Substitutions in a minibinder against YceD

The binder covers a mixed surface on the large ribosomal RNA subunit accumulation protein YceD. It takes in a helix bearing both acidic and aliphatic side chains, the strands and acidic loops beside it, and a proline-rich stretch that ends in a short hydrophobic helix. Every structure and every effect on binding described here comes from computational prediction, with nothing measured.

Target sequence: MQKVKIPRTVDPGKTAQKRLDFDGIIQVSLFKRLSESVSSVKRDAEVTLSFGHDEQRLVVISGKANIEVDLECQRCNEIFTHLCEVQFTYTPYYSEKSEEDAPEDYDLVDLNEYGEVDLIQLVEDEFILNLPQVAMHDIADCSVDSNNMVFGDIPEEVPEDKPNPFDVLKSLKRE

Starting binder, 66 residues in three helices: SLFEEIERELREAGFSREFARRFAQLAIQLMEQYERRGGKGDERRLERRILRLFKRFEKRIRRRRQ

Folding the sequences together gives this model.
């Protein structure tokens, strides 16, 4: 299969009408925000995207992507390589009605001023969203022995009892 | 910086360090896009985008359970 570079932007409606699929790469140099979130990004991302419609005639962008990043193990402080694999289903935000009609398992993606989706940003967001909050490599590979183990598990945060993040941002806007 | 202020406020509100950092990273992009588009009168749109970002984070955190 021939690999192509994923285009930065597409018109999701036209792309879905043509039922275009992409199976290619995103160059690591385009992932500035991901590079700031990890110790290093080891290679280009492999990306598969499918455009179509669901039974409700919503435009659907389905995708898979993977990349390798270096993270710092929170148990032993050594750098390790993490395979980051993501899978996602998006529908473009056209209106409040289209958002209300979207199944709960779809996520919404915004359109730019030209009515296009930024695919590079979408995939980069997915990698950032899917990074572990507490990075630890397998305990069998970790240099910390049982006598130096700090803790067995670090629970990932579930933000159910926490304030709405928009209220936090709203307080910063007052000046 | 605004990023540091967002991160600090989220941590003080009880969010983990890693969540606060990642959320701030994505949220500041939304704020910059909002400002670039003129921003005035579109606060409700920004609120929706921030709340959608939070929902996306929640979904991914829950999916990573063992």
């Amino acid at each position: 299969m021939q690999k192509v570079k994923i285009p930065r932007t597409v018109d999701p409606g036209k792309t879905a009408q043509k039922r275009l699929d992409f199976d290619g790469i995103i160059q690591v140099s385009l992932f500035k925000r991901l590079s700031e979130s990890v110790s290093s990004v080891k290679r280009d991302a492999e990306v598969t995207l499918s455009f179509g419609h669901d039974e409700q005639r919503l435009v659907v962008i389905s995708g898979k992507a993977n990349i390798e990043v270096d993270l710092e193990c929170q148990r032993c402080n050594e750098i390790f390589t993490h395979l980051c694999e993501v899978q996602f289903t998006y529908t473009p935000y056209y209106s409040e009605k289209s958002e209300e009609d979207a199944p709960e398992d779809y996520d919404l993606v915004d359109l730019n001023e030209y009515g296009e989706v930024d695919l590079i940003q979408l995939v980069e967001d997915e990698f950032i969203l899917n990074l572990p909050q507490v990075a630890m490599h397998d305990i069998a590979d970790c240099s910390v022995d049982s006598n130096n183990m700090v803790f067995g598990d670090i629970p990932e945060e579930v933000p159910e009892d926490k304030p709405n993040p928009f209220d936090v941002l709203k307080s910063l806007k007052r000046e | 910086s605004l990023f540091e202020e967002i991160e600090r406020e989220l941590r003080e509100a009880g969010f983990s360090r890693e969540f606060a950092r990642r959320f701030a990273q994505l949220a500041i992009q939304l704020m910059e896009q909002y400002e670039r588009r003129g921003g005035k009168g579109d606060e409700r749109r920004l609120e929706r985008r921030i709340l959608r970002l939070f929902k996306r984070f929640e979904k991914r955190i829950r999916r990573r359970r063992q």

Each variant is built on the best design so far and compared with it. Substitutions are always in the binder, and YceD residues are marked as the target's.

Variant 1. Arg22Tyr/Ile50Leu is predicted to diminish binding sharply and is dropped. In the starting design, Arg22 of helix 2 lies against target Ile128 and Leu131 and hydrogen-bonds to the backbone of target Leu131 and Pro132. Ile50 of helix 3 meets target Phe166 and Leu169. The variant cannot be placed reliably on the target, so its contacts cannot show which substitution is responsible.

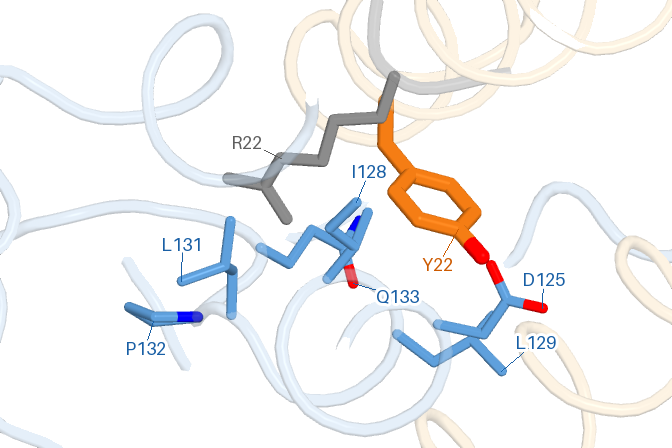
Arg22Tyr near target Ile128, Leu131 and Pro132, with the old side chain gray, the new one orange and target residues blue. The close-ups each come from a single predicted structure, whose polar contacts are dashed; the text counts only contacts that most of the models share.

Variant 2. With Phe19Asn/Gln25Asn, computed binding goes down, and the starting design stays. Gln25 of helix 2 hydrogen-bonds to target Ser37 and the backbone of target Arg33. Asparagine, one carbon shorter, holds neither bond, probably for lack of reach. Asn19 rests on target Gln133, which Phe19 only grazes, but helix 1 loses contacts with target Val168 and Leu172. Either substitution could contribute.

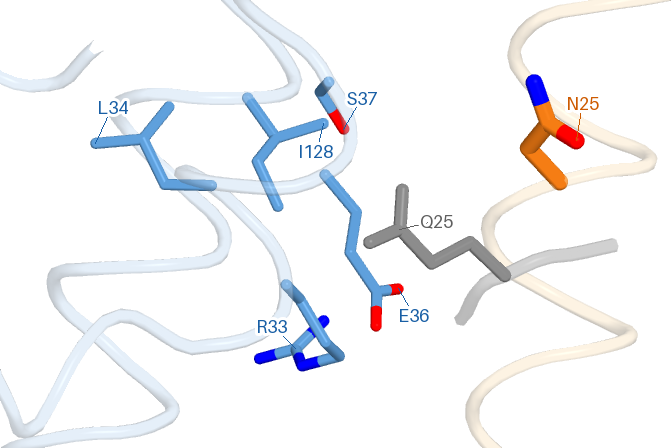
Gln25Asn beside target Arg33, Glu36 and Ser37.

Variant 3. Leu30Ile/Leu51Met is predicted to boost binding and becomes the best design so far. Position 30 has no lasting target contact in either form. In helix 3, Leu51 only brushes target Asn164 and Phe166, whereas Met51 settles against both and against target Pro165. A longer, flexible nonpolar chain plausibly fits this proline and aromatic surface better, although the methionine is not tested alone.

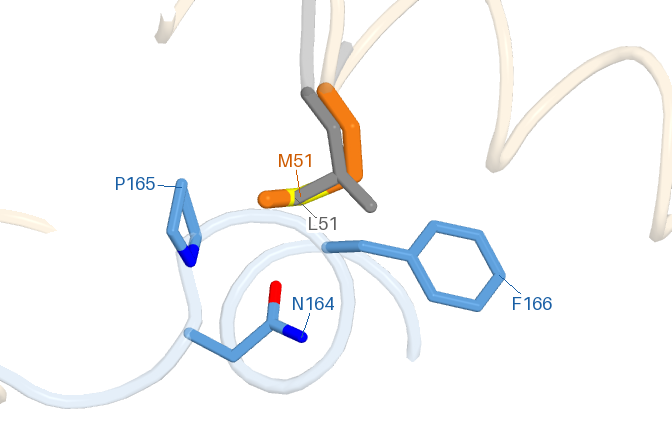
Leu51Met with target Asn164, Pro165 and Phe166.

Variant 4. Computed binding falls with Asp42Ser/Ile61Leu, which is set aside. Loop position 42 makes no stable target contact before or after. Ile61, late in helix 3, rests on target Val158, while Leu61 meets target Gln133 and Pro159 instead. Moving the side chain's branch point may spoil the fit, though an indirect effect of Ser42 remains possible.

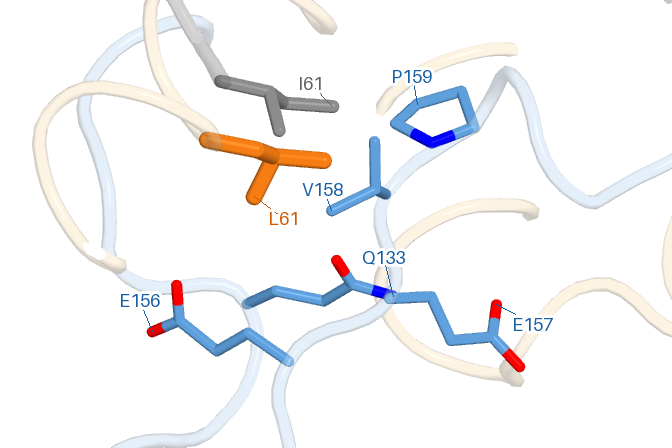
Ile61Leu among target Gln133, Val158 and Pro159.

Variant 5. Glu9Ile/Leu26Trp brings a large drop in computed binding and is not kept. Glu9 of helix 1 lies on target Val168 and Leu172, and Leu26 of helix 2 on target Ile128 and Leu129. The variant has no dependable bound position. Tryptophan may be too bulky for a spot where leucine already meets two aliphatic side chains, but Ile9 cannot be cleared.

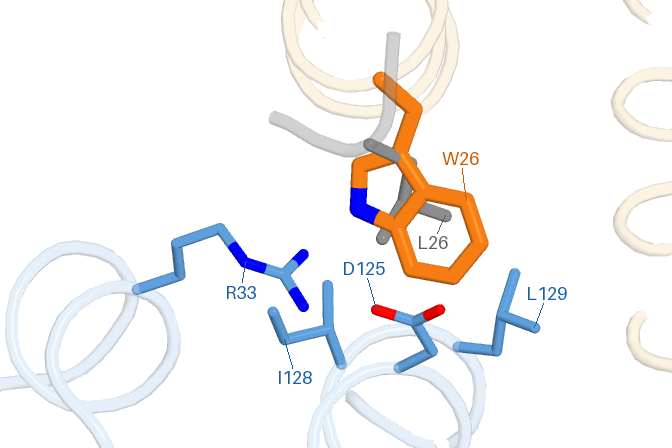
Leu26Trp next to target Asp125, Ile128 and Leu129.

Variant 6. Glu47Asp/Arg64Ser is predicted to diminish binding and goes no further. In helix 3, Asp47 keeps the contact with target Phe166 and adds a salt bridge to target Lys173. Arg64, near that helix's end, hydrogen-bonds to the backbone of target Leu129, touches target Asn130 and pairs with target Glu156. Ser64 offers only a hydrogen bond to target Gln133. The likelier cost is that serine is too short to reach this backbone.

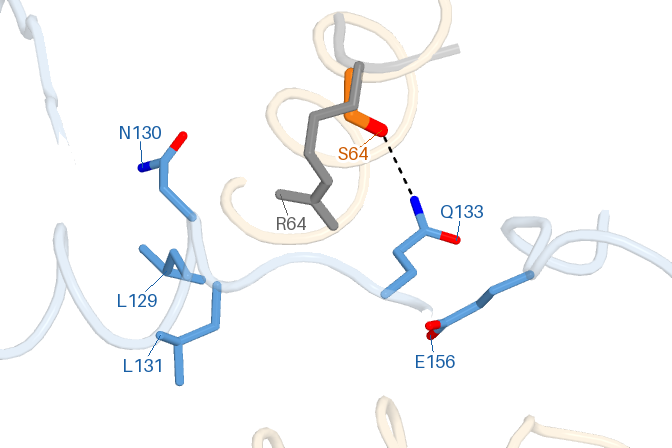
Arg64Ser with target Leu129, Asn130, Gln133 and Glu156.

Variant 7. For Phe15Glu/Arg22Ala, computed binding goes down steeply, and the pair is discarded. Phe15, in the loop after helix 1, lies on target Pro159, Lys162 and Pro163, and Arg22 covers target Ile128 and Leu131. No trustworthy complex emerges. Glutamate puts a charge where a ring meets prolines, and alanine leaves little to cover the aliphatic pair, so either could plausibly do the damage.

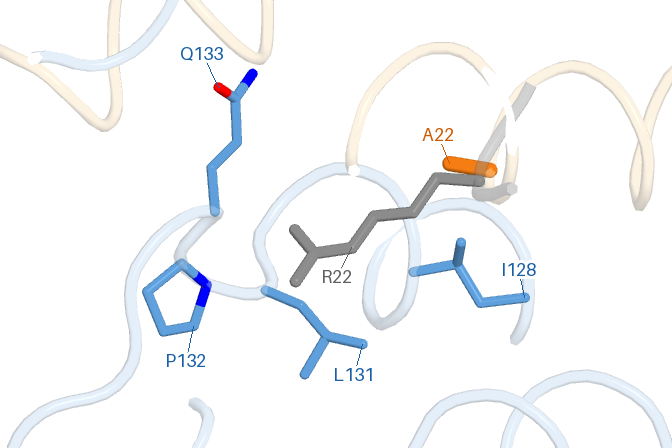
Arg22Ala, laid onto the earlier design's pose, with target Ile128, Leu131 and Pro132.

Variant 8. With Arg22Tyr/Gln29Gly, computed binding goes up, and both substitutions are carried forward. Tyr22 gives up arginine's backbone hydrogen bonds but still covers target Ile128 and Leu131 and also reaches target Ser37. Gly29, in helix 2, loses the glutamine's hydrogen bond to target Gln121. Covering the nonpolar patch seems to matter more than these polar links. Since tyrosine is accepted here, Ile50Leu becomes the main suspect in variant 1, though the surrounding sequence differs.

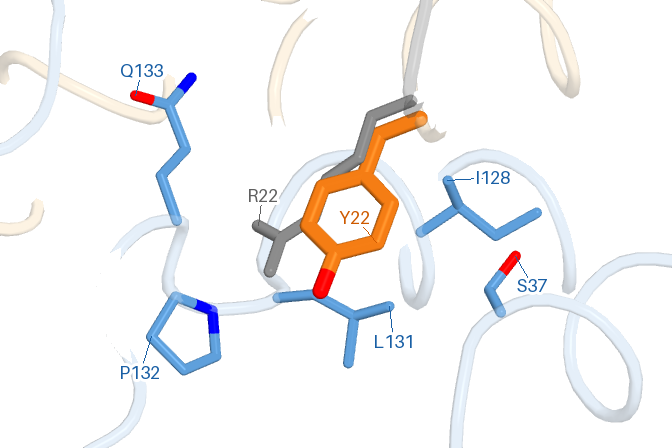
Arg22Tyr with target Ser37, Ile128 and Leu131.

Variant 9. Met31Phe/Arg64Gln leaves computed binding about level and is not adopted. Phe31 in helix 2 touches target Leu169, as methionine does. Gln64 loses the salt bridge to target Glu156 but hydrogen-bonds to the backbone of target Leu131 and Gln133, where Arg64 binds that of target Leu129, Asn130 and Leu131. A long hydrogen-bond donor may be enough here, even without a charge.

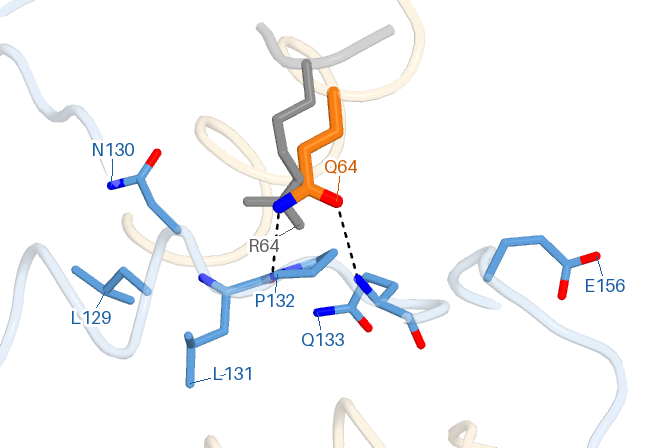
Arg64Gln near target Leu131, Gln133 and Glu156.

Variant 10. Arg56Leu/Arg60Tyr is predicted to diminish binding greatly and is rejected. These helix 3 arginines both hydrogen-bond to target Tyr90 and lie along target Leu129. Arg56 forms a salt bridge with target Asp125, and Arg60 with target Asp107 and Glu126. The variant finds no reliable placement. Removing two positive charges from this acidic cluster is a likely cause, but their shares cannot be separated.

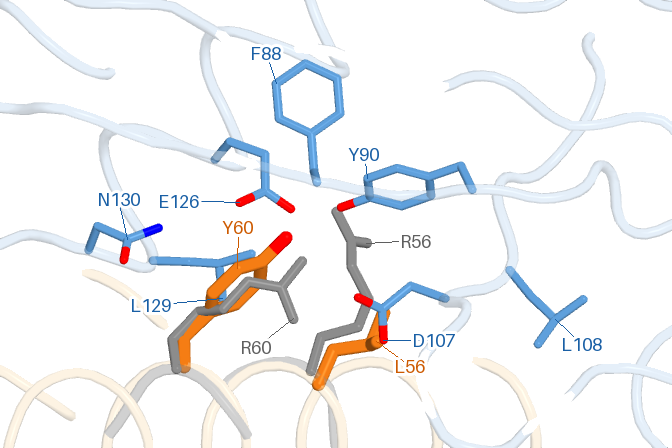
Arg56Leu and Arg60Tyr, laid onto the earlier design's pose, with target Tyr90, Asp107, Glu126 and Leu129.

Variant 11. Computed binding drops far with Leu26Ser/Arg48Gln, so neither substitution is retained. Leu26 sits against target Asp125, Ile128 and Leu129, and Arg48 of helix 3 pairs with target Glu96. The bound arrangement becomes too uncertain to read. A small polar serine would leave the aliphatic patch poorly covered, and glutamine cannot form the salt bridge, so both may contribute.

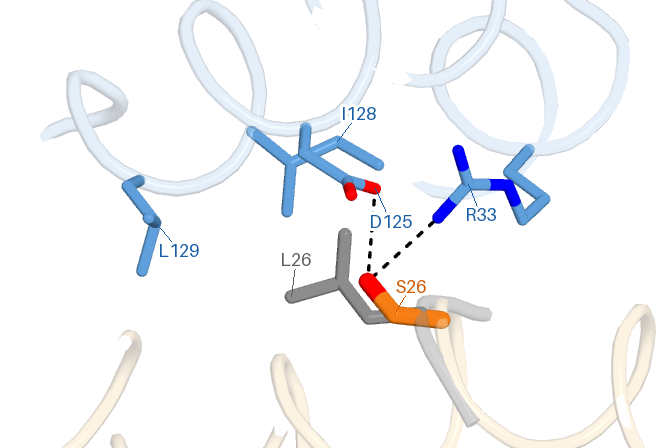
Leu26Ser facing target Asp125, Ile128 and Leu129.

Variant 12. Glu18His/Ile61Thr sends computed binding steeply down and is dropped. Position 18, early in helix 2, stays against target Gln133 and trades a hydrogen bond to target Gln74 for one to the backbone of target Pro132. Thr61 loses isoleucine's hold on target Val158, and both Phe15 and Phe19 lose contact with target Pro159. A smaller, more polar residue at 61 may loosen this whole target loop, though His18 could share the blame.

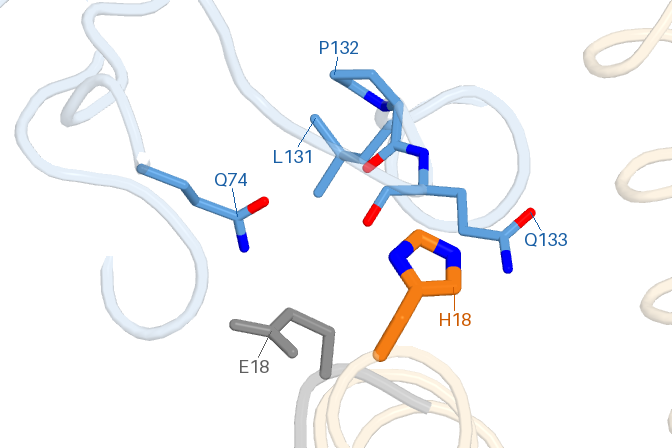
Glu18His with target Gln74, Pro132 and Gln133.

Variant 13. Gln33Asp/Arg65Met is predicted to boost binding and takes over as the best design so far. Binder position 33, in helix 2, has no steady target contact either way. Near the binder's C-terminus, Arg65 hydrogen-bonds to the backbone of target Glu156 and lies on target Val158, whereas Met65 only skims them. Elsewhere, the Phe19 backbone gains a hydrogen bond to target Gln133 and Arg48 meets target Tyr93. The substituted residues' own contacts do not explain the gain.

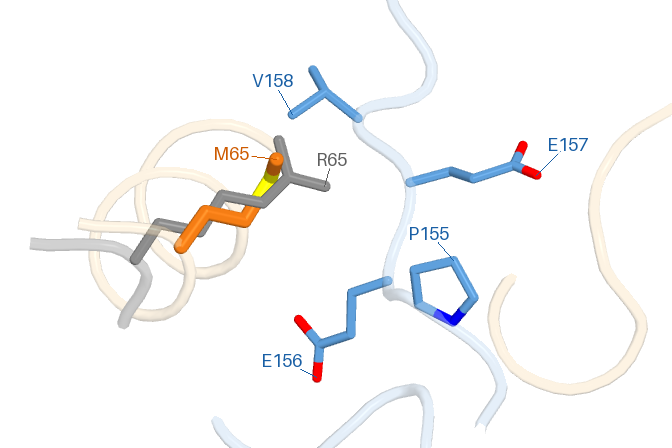
Arg65Met beside target Glu156, Glu157 and Val158.

Variant 14. Phe15Tyr/Arg64Gln makes no appreciable difference to computed binding and is not taken up. Tyr15 keeps target Lys162, exchanges target Pro159 for Pro165, and hydrogen-bonds to the backbone of target Pro163. Gln64 again bonds to the backbone of target Leu131 and Gln133 in place of arginine's backbone bonds and salt bridge. Both substitutions preserve the general kind of contact, which may explain the tolerance.

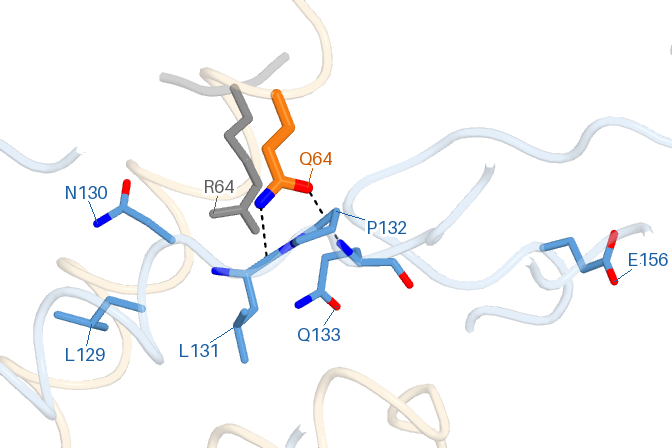
Arg64Gln alongside target Leu131, Pro132 and Gln133.

Variant 15. With Ile61Leu/Arg64Gln, computed binding declines, and the best design so far stands. Leu61 touches target Gln133 and Val158, just as Ile61 does. Gln64 keeps backbone bonds to target Asn130 and Leu131 but loses the target Glu156 salt bridge. Because Gln64 appears in two neutral variants and Leu61 in another weaker one, leucine is the likelier cause, though the contacts do not show why.

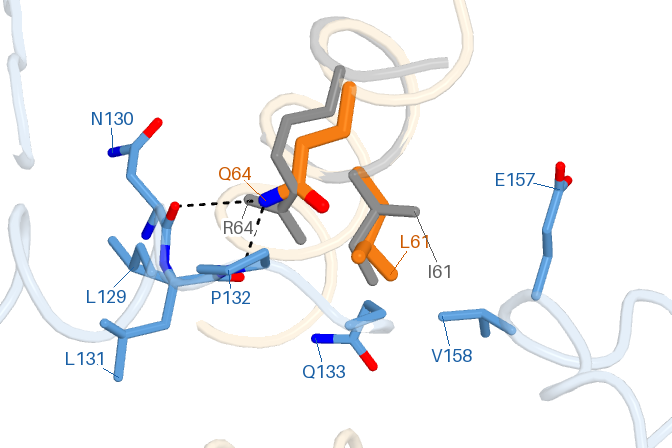
Ile61Leu and Arg64Gln with target Asn130, Leu131, Gln133 and Val158.

Variant 16. Arg56Thr/Met65Leu is predicted to diminish binding severely and is set aside. Position 65 stays marginal in both forms. Thr56 hardly reaches target Tyr90, Asp107 and Leu129, and loses both the hydrogen bond to target Tyr90 and the salt bridge to target Asp125. Together with variant 10, this suggests that the site needs arginine's length and charge.

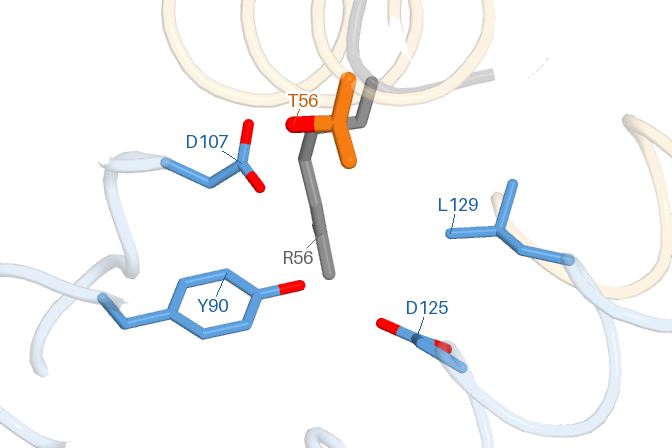
Arg56Thr with target Tyr90, Asp107, Asp125 and Leu129.

Variant 17. Ile6Val/Arg52Tyr causes a large fall in computed binding and is not kept. Val6 in helix 1 preserves the contacts with target Leu169 and Leu172. Arg52 of helix 3 lies on target Leu108 and pairs with target Asp110, whereas Tyr52 only grazes the leucine and has no charge to offer. That loss is the more probable cause, although valine's smaller size may also count.

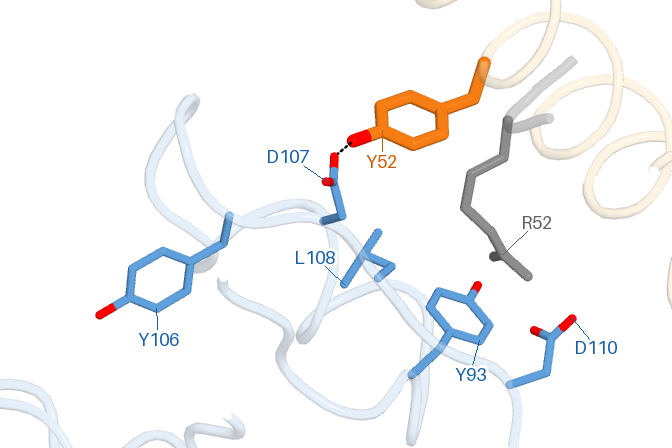
Arg52Tyr near target Tyr93, Leu108 and Asp110.

Variant 18. Computed binding goes down with Leu26Ala/Arg64Gln, which is also dropped. Ala26 makes only glancing contact with target Arg33, Asp125 and Leu129, and both it and Tyr22 lose target Ile128. Gln64 again lacks the salt bridge but bonds to the backbone of target Asn130, Leu131 and Gln133. Given its earlier tolerance, the nonpolar packing lost with alanine is the better explanation.

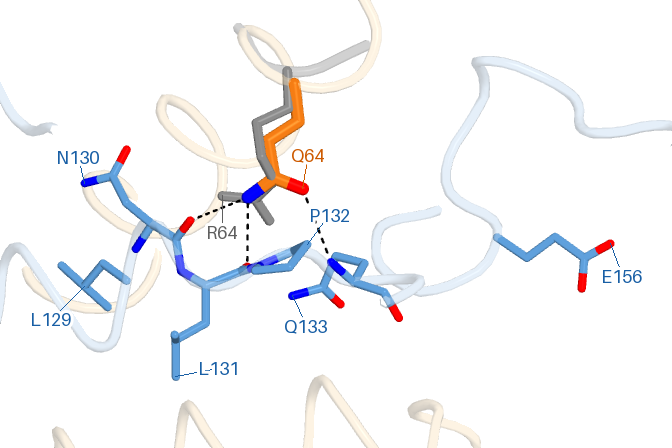
Arg64Gln with target Asn130, Leu131, Gln133 and Glu156.

The best design overall is variant 13, which carries Arg22Tyr/Gln29Gly/Leu30Ile/Gln33Asp/Leu51Met/Arg65Met. It has a confidently modelled interface and is predicted to bind far better than the starting design.

Final sequence: SLFEEIERELREAGFSREFARYFAQLAIGIMEDYERRGGKGDERRLERRIMRLFKRFEKRIRRRMQ

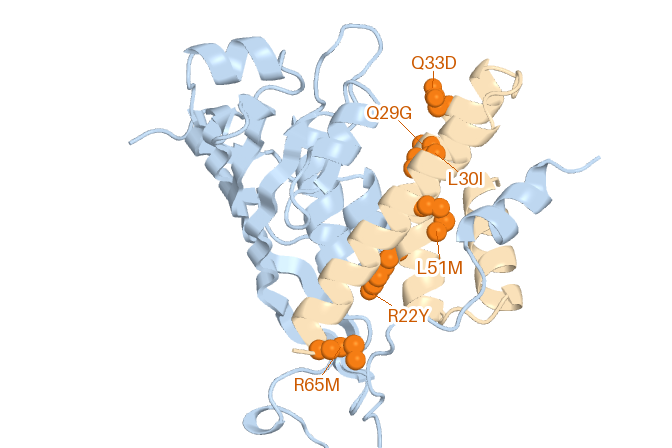
The whole final complex, with the target pale blue, the binder pale orange and the side chains that differ from the start as orange spheres.

The predictions favor a binder that combines well-fitted nonpolar side chains with long positive ones, although paired substitutions make each assignment an inference. Over target Ile128, Leu129 and Leu131, they favor leucine at binder position 26 and a large residue such as tyrosine at 22. Along the target's proline-rich stretch and short helix, they favor an aromatic ring at 15, isoleucine at 50 and 61, and methionine at 51. Facing target Asp107, Asp110, Asp125 and Glu126, they favor arginines at 52, 56 and 60. Position 64 appears to need a long donor for the target backbone, either arginine or glutamine.

The changes to avoid, by the same predictions, are removing those three arginines, making position 26 much smaller or bulkier, putting an acid at 15, and shortening 22, 25 or 64 too far. Even swapping isoleucine for leucine at 50 or 61 accompanies weaker computed binding, so side-chain shape appears to matter as well as hydrophobicity.